# Side-chain changes in a minibinder against DcuR

The target is the DNA-binding transcriptional activator DcuR from Arenibacter.

Target sequence: MTYRLLQIDDDPVILFLHDKLLSKYTNSKIGQFENGKLVLDYILQNKDPNKHFMLLLDINMPVMNGWEFMDEISNYELKNNIKAIILTSSADNTDLKKSKTYPNVVNYIQKPLTREKIEKIPLLMKYLELTE

Starting binder sequence: SIPVELAKELVKEVEATPASELDVKEVLKGFMNIVIAVEKEAGDDEELAYKRFQEVLKHFDEVYKINKAKNQSKDFIDEFEAALKAFKEIILN

Structure prediction before any mutation:
Amino acid sequence: MTYRLLQIDDDPVILFLHDKLLSKYTNSKIGQFENGKLVLDYILQNKDPNKHFMLLLDINMPVMNGWEFMDEISNYELKNNIKAIILTSSADNTDLKKSKTYPNVVNYIQKPLTREKIEKIPLLMKYLELTE
Amino acid sequence: SIPVELAKELVKEVEATPASELDVKEVLKGFMNIVIAVEKEAGDDEELAYKRFQEVLKHFDEVYKINKAKNQSKDFIDEFEAALKAFKEIILN
């Protein structure tokens, strides 16, 4: 069993700053992707029943947005290997309601990540401890 | 200081560029490069890093205010505001 944490966000400052924060909880490299297409390609190239991914997933991205990505992974036998935490800049509850229609979405957080937000999510803490 | 001078240059570039010609991704890349430059200048000196981060924050706040005054798009403002909030929470807090 291998566990990987990935960041998917088209904002380079968010990727950089969140990496600095998350790196306080792990010595392993955290994957970074700027859109849903890039991370989908990566996951499909690394498709394996023993590989598990936690995604910190922004919704509003070019090329393939977060919802389009979540729809695509439902077409593959990946639902047991993929868990997502939705990160958004918006306080709009429309995205929250939509996130609940996806069984692989385990949380919904308004950006930015903080120490408090990370430590409140036991599954995220597990992935940070187990990631290689 | 190089990162403080880069922050001042970012402000000047944003002031001189019409709102419709500003790309939030390019402005955010500038922001990110300034943060990296502070870390490179300070190395392990946490007190110097914190001082420089406080100095460049003033210029990041000014970029935000300039774009608000120019009636910049909501998407631009929201992305820049998210980056600014993350900087304050993760770097300065």

Every structure and binding outcome here is a prediction from a modelled interface, and none is measured.

## Ala86→Glu

Ala86→Glu alters helix 4 of the starting binder, which cannot be placed reliably on the target, so the alanine's contacts are unknown. The predicted outcome for binding is a decline. The mutant's placement is also uncertain, leaving no contacts to explain the cost of a larger, charged side chain. The starting design remains the current lead.

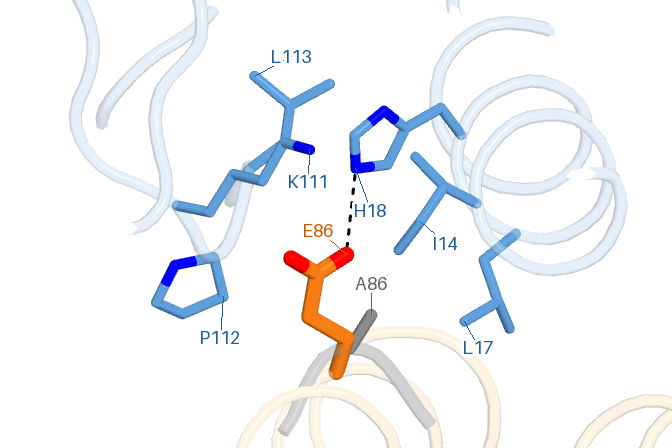
Ala86→Glu, with the old side chain in gray, the new one in orange and target residues, including Ile14, Leu17 and Pro112, in blue. The close-ups each come from a single predicted structure, whose polar contacts are dashed; only those that persist from model to model count as bonds in the text.

## Phe87→Val

This change shrinks an aromatic residue in binder helix 4 whose partners are likewise unknown. With Phe87→Val in place, the target is predicted to be engaged worse than by the current lead. No dependable arrangement emerges, so a loss of useful hydrophobic surface is only a guess. Phe87 stays.

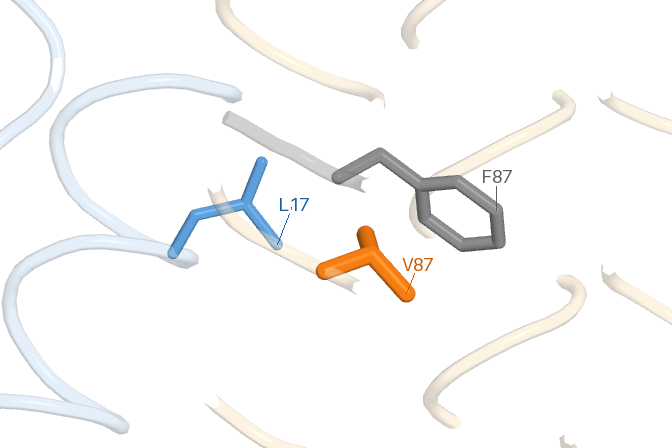
Phe87→Val beside target Leu17.

## Ile91→Phe

Binder Ile91, also in helix 4 and without assignable contacts, gives way to an aromatic ring. The Ile91→Phe mutant is expected to gain a great deal of affinity. The complex is now modelled with confidence, with Phe91 lying against target Phe16 and Lys20. The ring probably reaches the target's phenylalanine and the hydrocarbon stem of its lysine better than isoleucine can. This mutant becomes the current lead.

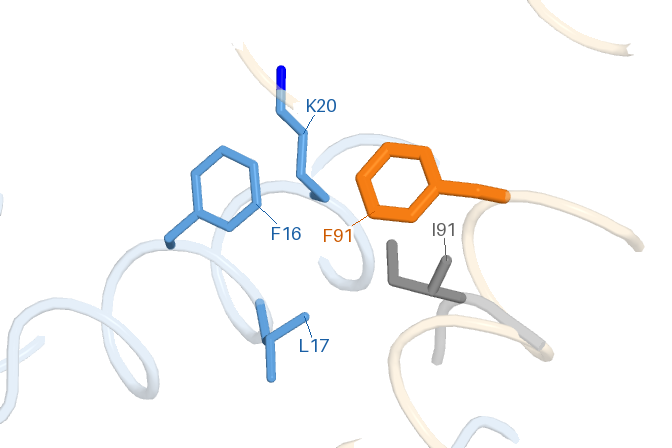
Ile91→Phe with target Phe16, Leu17 and Lys20.

## Lys85→Asn

Lys85→Asn removes a positive charge from a helix 4 position that has no lasting contact with the target. Next to the current lead, the mutant is predicted to bind better. Asn85 has no regular partner either, but binder Ala82 now meets target Pro112, and binder Glu89 hydrogen-bonds to the backbone of target Arg115. The benefit seems indirect, perhaps through how helix 4 settles. Asn85 is carried forward with Phe91.

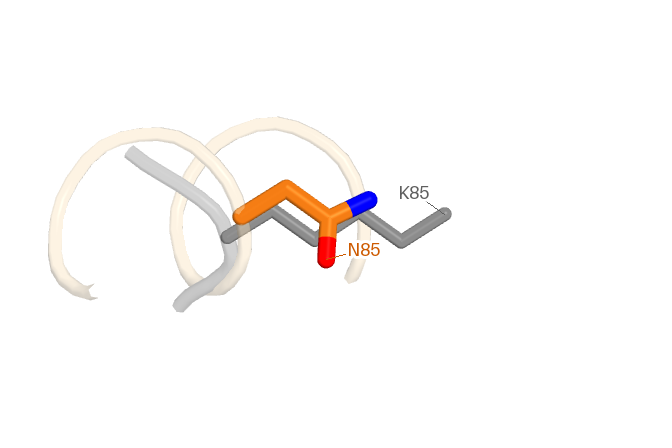
Lys85→Asn, with no target residue near enough to draw.

## Leu28→Phe

In binder helix 2, Leu28 rests against target Val13. With Leu28→Phe, computed affinity falls. The ring still meets Val13, but the binder shifts. Its Phe31 gains contact with target Val13 and Leu17, while its Lys25, Ala82 and Phe87 part from target Asp11, Pro112 and Val13, respectively. The added bulk apparently forces an unfavorable trade, and Leu28 is kept.

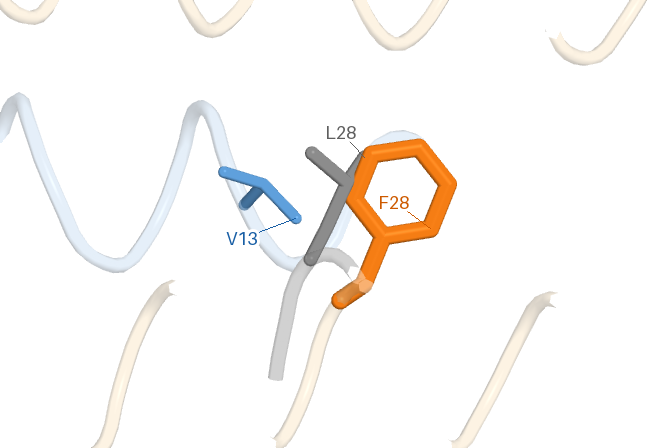
Leu28→Phe near target Val13, with the old binder laid onto the new pose.

## Ile36→Trp

Binder Ile36, in helix 2, touches target Phe16. With Ile36→Trp, predicted binding weakens sharply. Tryptophan keeps that contact, yet binder Phe87 loses its hold on target Val13, Phe16 and Leu17. A large ring on one helix may keep the other from seating, which is a reason to look beyond the changed residue. The change is dropped.

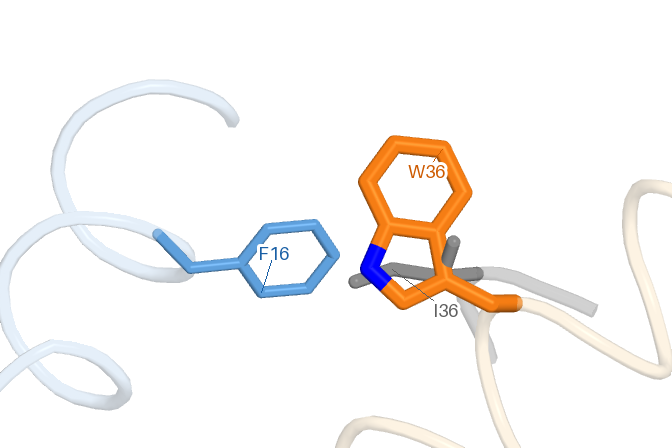
Ile36→Trp beside target Phe16.

## Met32→Arg

Met32→Arg replaces a helix 2 side chain that lies across target Pro12, Val13 and Phe16. The computed outcome for binding is a steep decline. Arg32 retains Val13 and Phe16 but not Pro12, and the binder moves, breaking the salt bridge from its Lys25 to target Asp11, among other contacts. A charged tip probably suits this nonpolar patch poorly. Met32 stays.

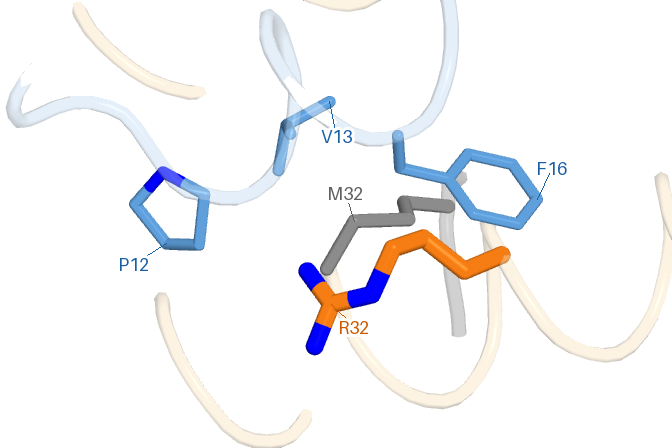
Met32→Arg with target Pro12, Val13 and Phe16.

## Ala82→Gly

The methyl group of binder Ala82, in helix 4, sits against target Pro112. With Ala82→Gly in place, the modelled binder engages the target far worse than the current lead does. Glycine makes no persistent contact, binder Glu89 loses its hydrogen bond to target Arg115, and binder Ile90 separates from target Lys20 and Lys24. Glycine likely both removes packing and loosens the helix, so alanine is retained.

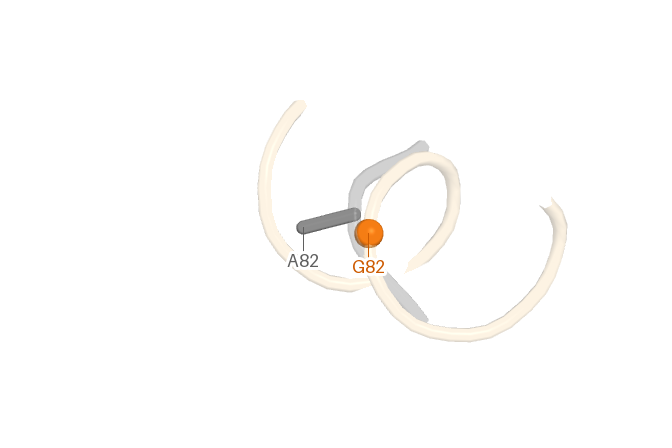
Ala82→Gly, with the old binder laid onto the new pose and no target residue close enough to show.

## Lys25→Ala

Binder Lys25, in helix 2, forms a salt bridge with Asp11 in a target loop. The Lys25→Ala mutant is expected to lose affinity. Alanine finds no stable partner, and the binder repositions so that its Glu89 and Ile90 meet target Pro112 in place of its Ala82. The bridge plausibly helps set the binder's orientation. The current lead stands.

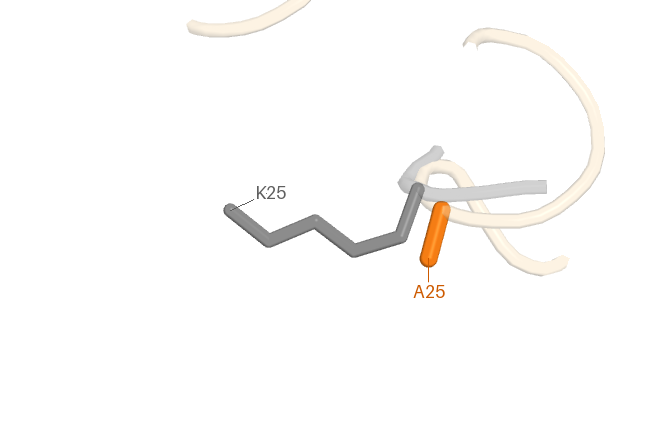
Lys25→Ala, with the old binder overlaid on the new pose and no target residue within drawing range.

## Lys25→Arg

Lys25→Arg keeps the positive charge that pairs with target Asp11 but changes its shape. Next to the current lead, this mutant is predicted to bind far worse. Arg25 forms salt bridges with target Asp10 and Asp11 and also presses against the latter, so the contacts do not explain the result. Extra salt bridges need not make a better design, and lysine stays.

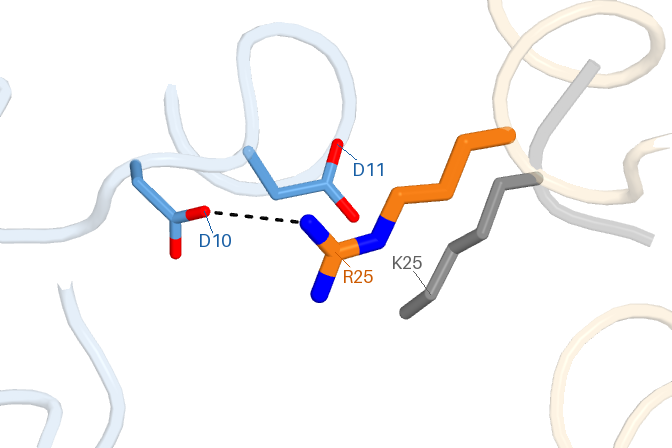
Lys25→Arg with target Asp10 and Asp11.

## Ile90→Leu

Binder Ile90, in helix 4, nestles among target Leu17, Lys20 and Leu21, while its backbone hydrogen-bonds to target Lys24. With Ile90→Leu, predicted affinity falls steeply. The binder can no longer be placed with confidence. Since these side chains are isomers, the site probably depends on shape as well as hydrophobicity. Ile90 is kept.

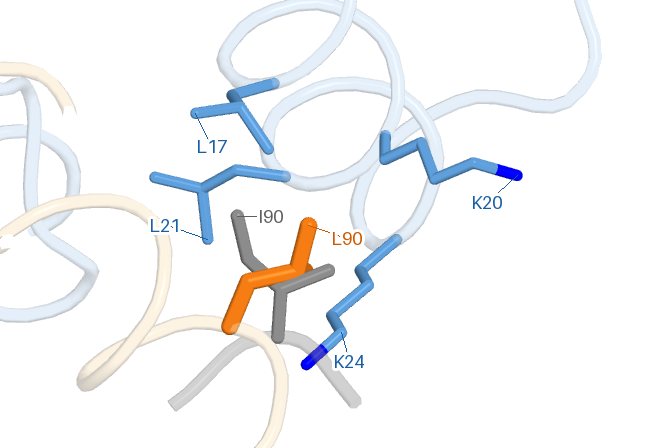
Ile90→Leu among target Leu17, Lys20, Leu21 and Lys24.

## Val35→Asn

Binder Val35 is another helix 2 residue touching target Phe16. With Val35→Asn, modelled binding weakens greatly. The resulting complex is too uncertain for its contacts to be read. A polar amide is likely a poor substitute beside that ring, where it would shed water without finding good hydrogen-bond partners. Valine remains.

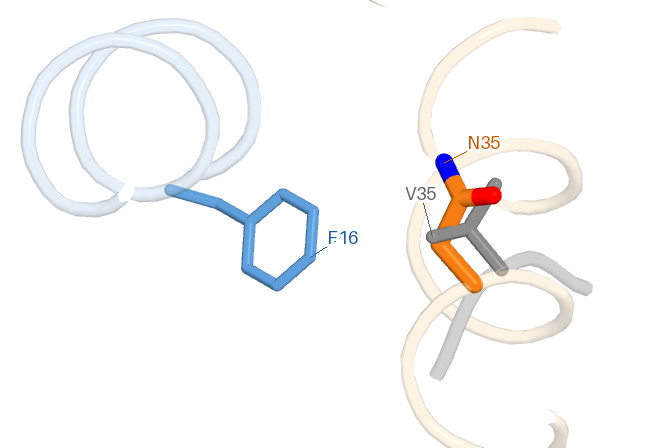
Val35→Asn next to target Phe16.

## Phe87→His

Phe87→His alters the helix 4 ring that, in the current lead, spans target Val13, Phe16 and Leu17. The predicted outcome for binding is a large decline. No trustworthy placement remains. Histidine is aromatic but smaller and more polar, and together with the valine result this suggests a need for a full-sized nonpolar ring. The change is set aside.

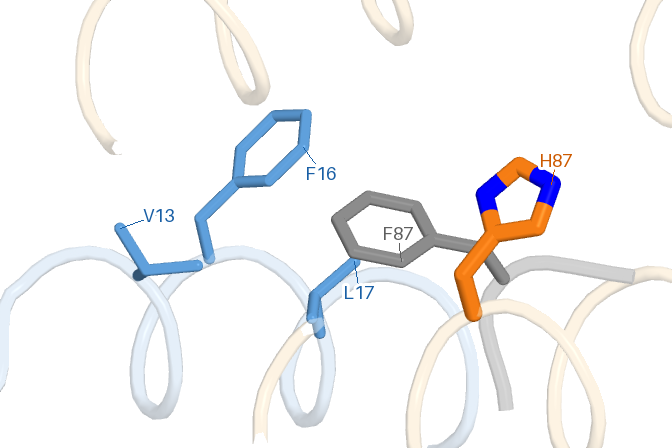
Phe87→His with target Val13, Phe16 and Leu17.

## Met32→Phe

Here a rigid ring replaces the flexible binder methionine that covers target Pro12, Val13 and Phe16. With Met32→Phe in place, computed binding is far worse than that of the current lead. The binder's position becomes uncertain. As arginine also fares badly, the site seems to favor a side chain that is both nonpolar and pliable. Met32 is retained.

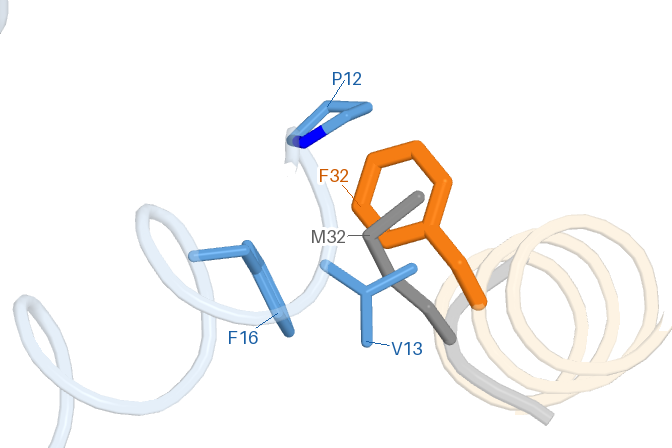
Met32→Phe beside target Pro12, Val13 and Phe16.

## Glu39→Gln

Binder Glu39, in helix 2, makes a salt bridge with target Lys20. The Glu39→Gln mutant is expected to lose much of its affinity. Glutamine still touches Lys20 but cannot pair with its charge. The binder shifts, and its Lys25 bridge to target Asp11 breaks too. Because the side chain's size hardly changes, the missing charge is the likely cause. Glu39 stays.

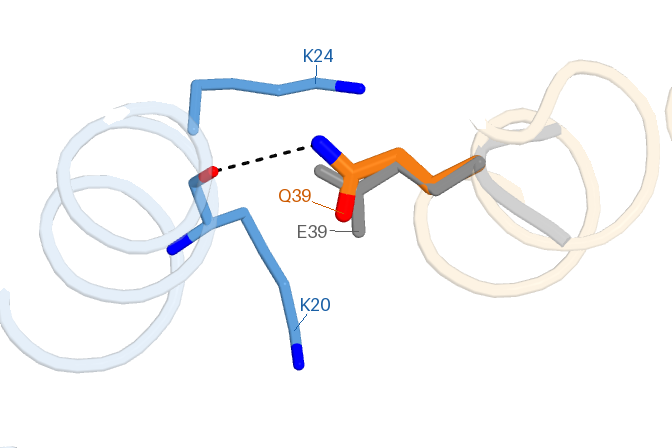
Glu39→Gln with target Lys20 and Lys24, the old binder laid onto the new pose.

## Ala19→Lys

Ala19 lies in a binder loop and has no sustained contact with the target. Next to the current lead, the Ala19→Lys mutant is predicted to bind worse. The lysine finds no lasting partner either, so the contacts offer no explanation. The change is not carried forward.

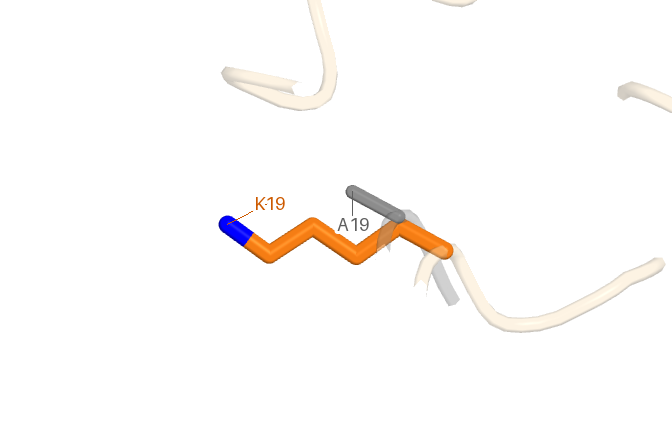
Ala19→Lys, with no target residue close enough to appear.

## Ala83→Asn

Binder Ala83, in helix 4, makes no consistent contact with the target. With Ala83→Asn, computed affinity rises. Asn83 just grazes target Val13, Ile14, Leu17 and Pro112, while binder Phe87 loses contact with target Phe16. The longer side chain may fill a little spare room, though such light contacts make that a tentative reading. Asn83 joins Asn85 and Phe91 in the current lead.

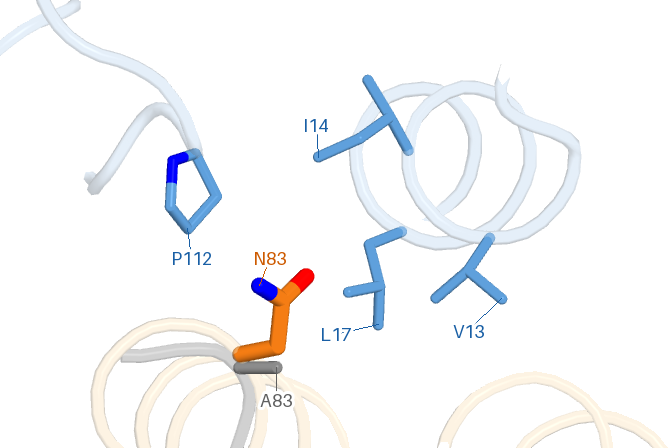
Ala83→Asn with target Val13, Ile14, Leu17 and Pro112.

## Ile90→Tyr

A large ring replaces the binder isoleucine that sits against target Leu17, Lys20 and Leu21. With Ile90→Tyr, predicted binding weakens sharply. Tyr90 keeps both leucine contacts and its backbone hydrogen bond to target Lys24, but leaves Lys20. It adds a hydrogen bond to the backbone of target Leu113, and binder Glu89 gains a salt bridge with target Arg115. These gains do not rescue the mutant, and as with leucine, isoleucine's particular fit seems to matter. Ile90 stays.

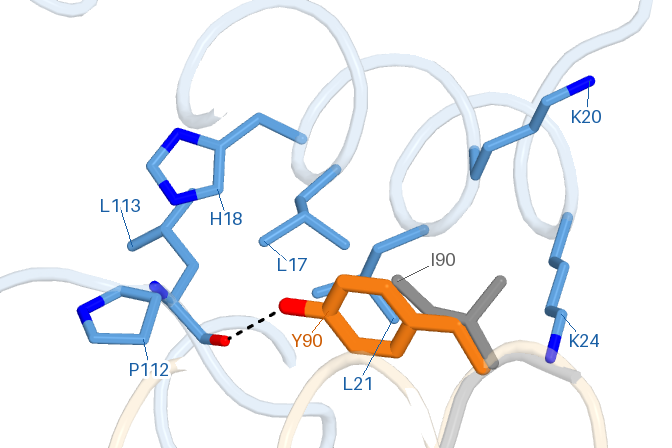
Ile90→Tyr among target residues including Leu17, Lys20, Leu21, Lys24 and Leu113.

## Phe87→Tyr

Phe87→Tyr adds a hydroxyl to the binder ring that now touches target Val13 and Leu17. The modelled outcome for binding is a severe decline. Tyr87 holds only Leu17, and binder Ala86 comes away from target Pro112. The hydroxyl probably brings length and polarity that this nonpolar site accommodates poorly. The current lead is unchanged.

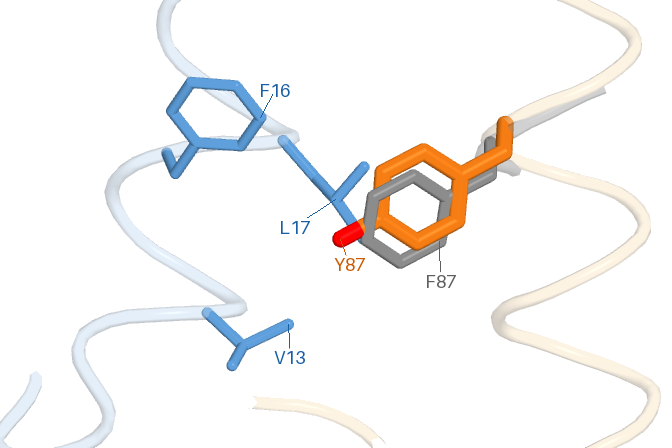
Phe87→Tyr near target Val13, Phe16 and Leu17.

## Ala83→Asn, Lys85→Asn and Ile91→Phe together

The best design overall carries these three changes. It has a confidently modelled interface and is predicted to bind far better than the starting design.

Final binder sequence: SIPVELAKELVKEVEATPASELDVKEVLKGFMNIVIAVEKEAGDDEELAYKRFQEVLKHFDEVYKINKAKNQSKDFIDEFEANLNAFKEIFLN

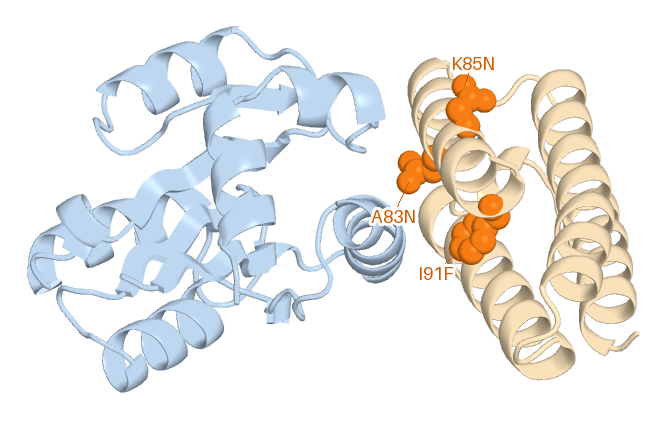
The whole final complex, with the target in pale blue, the binder in pale orange and side chains that differ from the start as orange spheres.

## What DcuR wants from a binder

The predictions favor a closely fitted nonpolar face, built from binder helices 2 and 4, over target Pro12, Val13, Phe16, Leu17 and Leu21. On helix 2, that means a flexible Met32 with aliphatic Leu28, Val35 and Ile36. On helix 4, it means phenylalanine at 87 and 91 and the branched shape of isoleucine at 90.

Around this core, the models favor salt bridges from binder Lys25 to target Asp11 and from binder Glu39 to target Lys20. The binder's small Ala82 and Ala86 lie against target Pro112, and its Glu89 reaches the backbone of target Arg115. Asparagine is preferred over the starting residues at binder positions 83 and 85, despite little or no direct contact.

The predictions argue against bulky rings at binder positions 28, 32, 36 and 90, polar groups at 32, 35 and 87, glycine at 82, and removing either salt bridge. Even conservative changes, such as Ile90→Leu and Lys25→Arg, carry large predicted costs, so each side chain needs to match its site in shape as well as chemistry.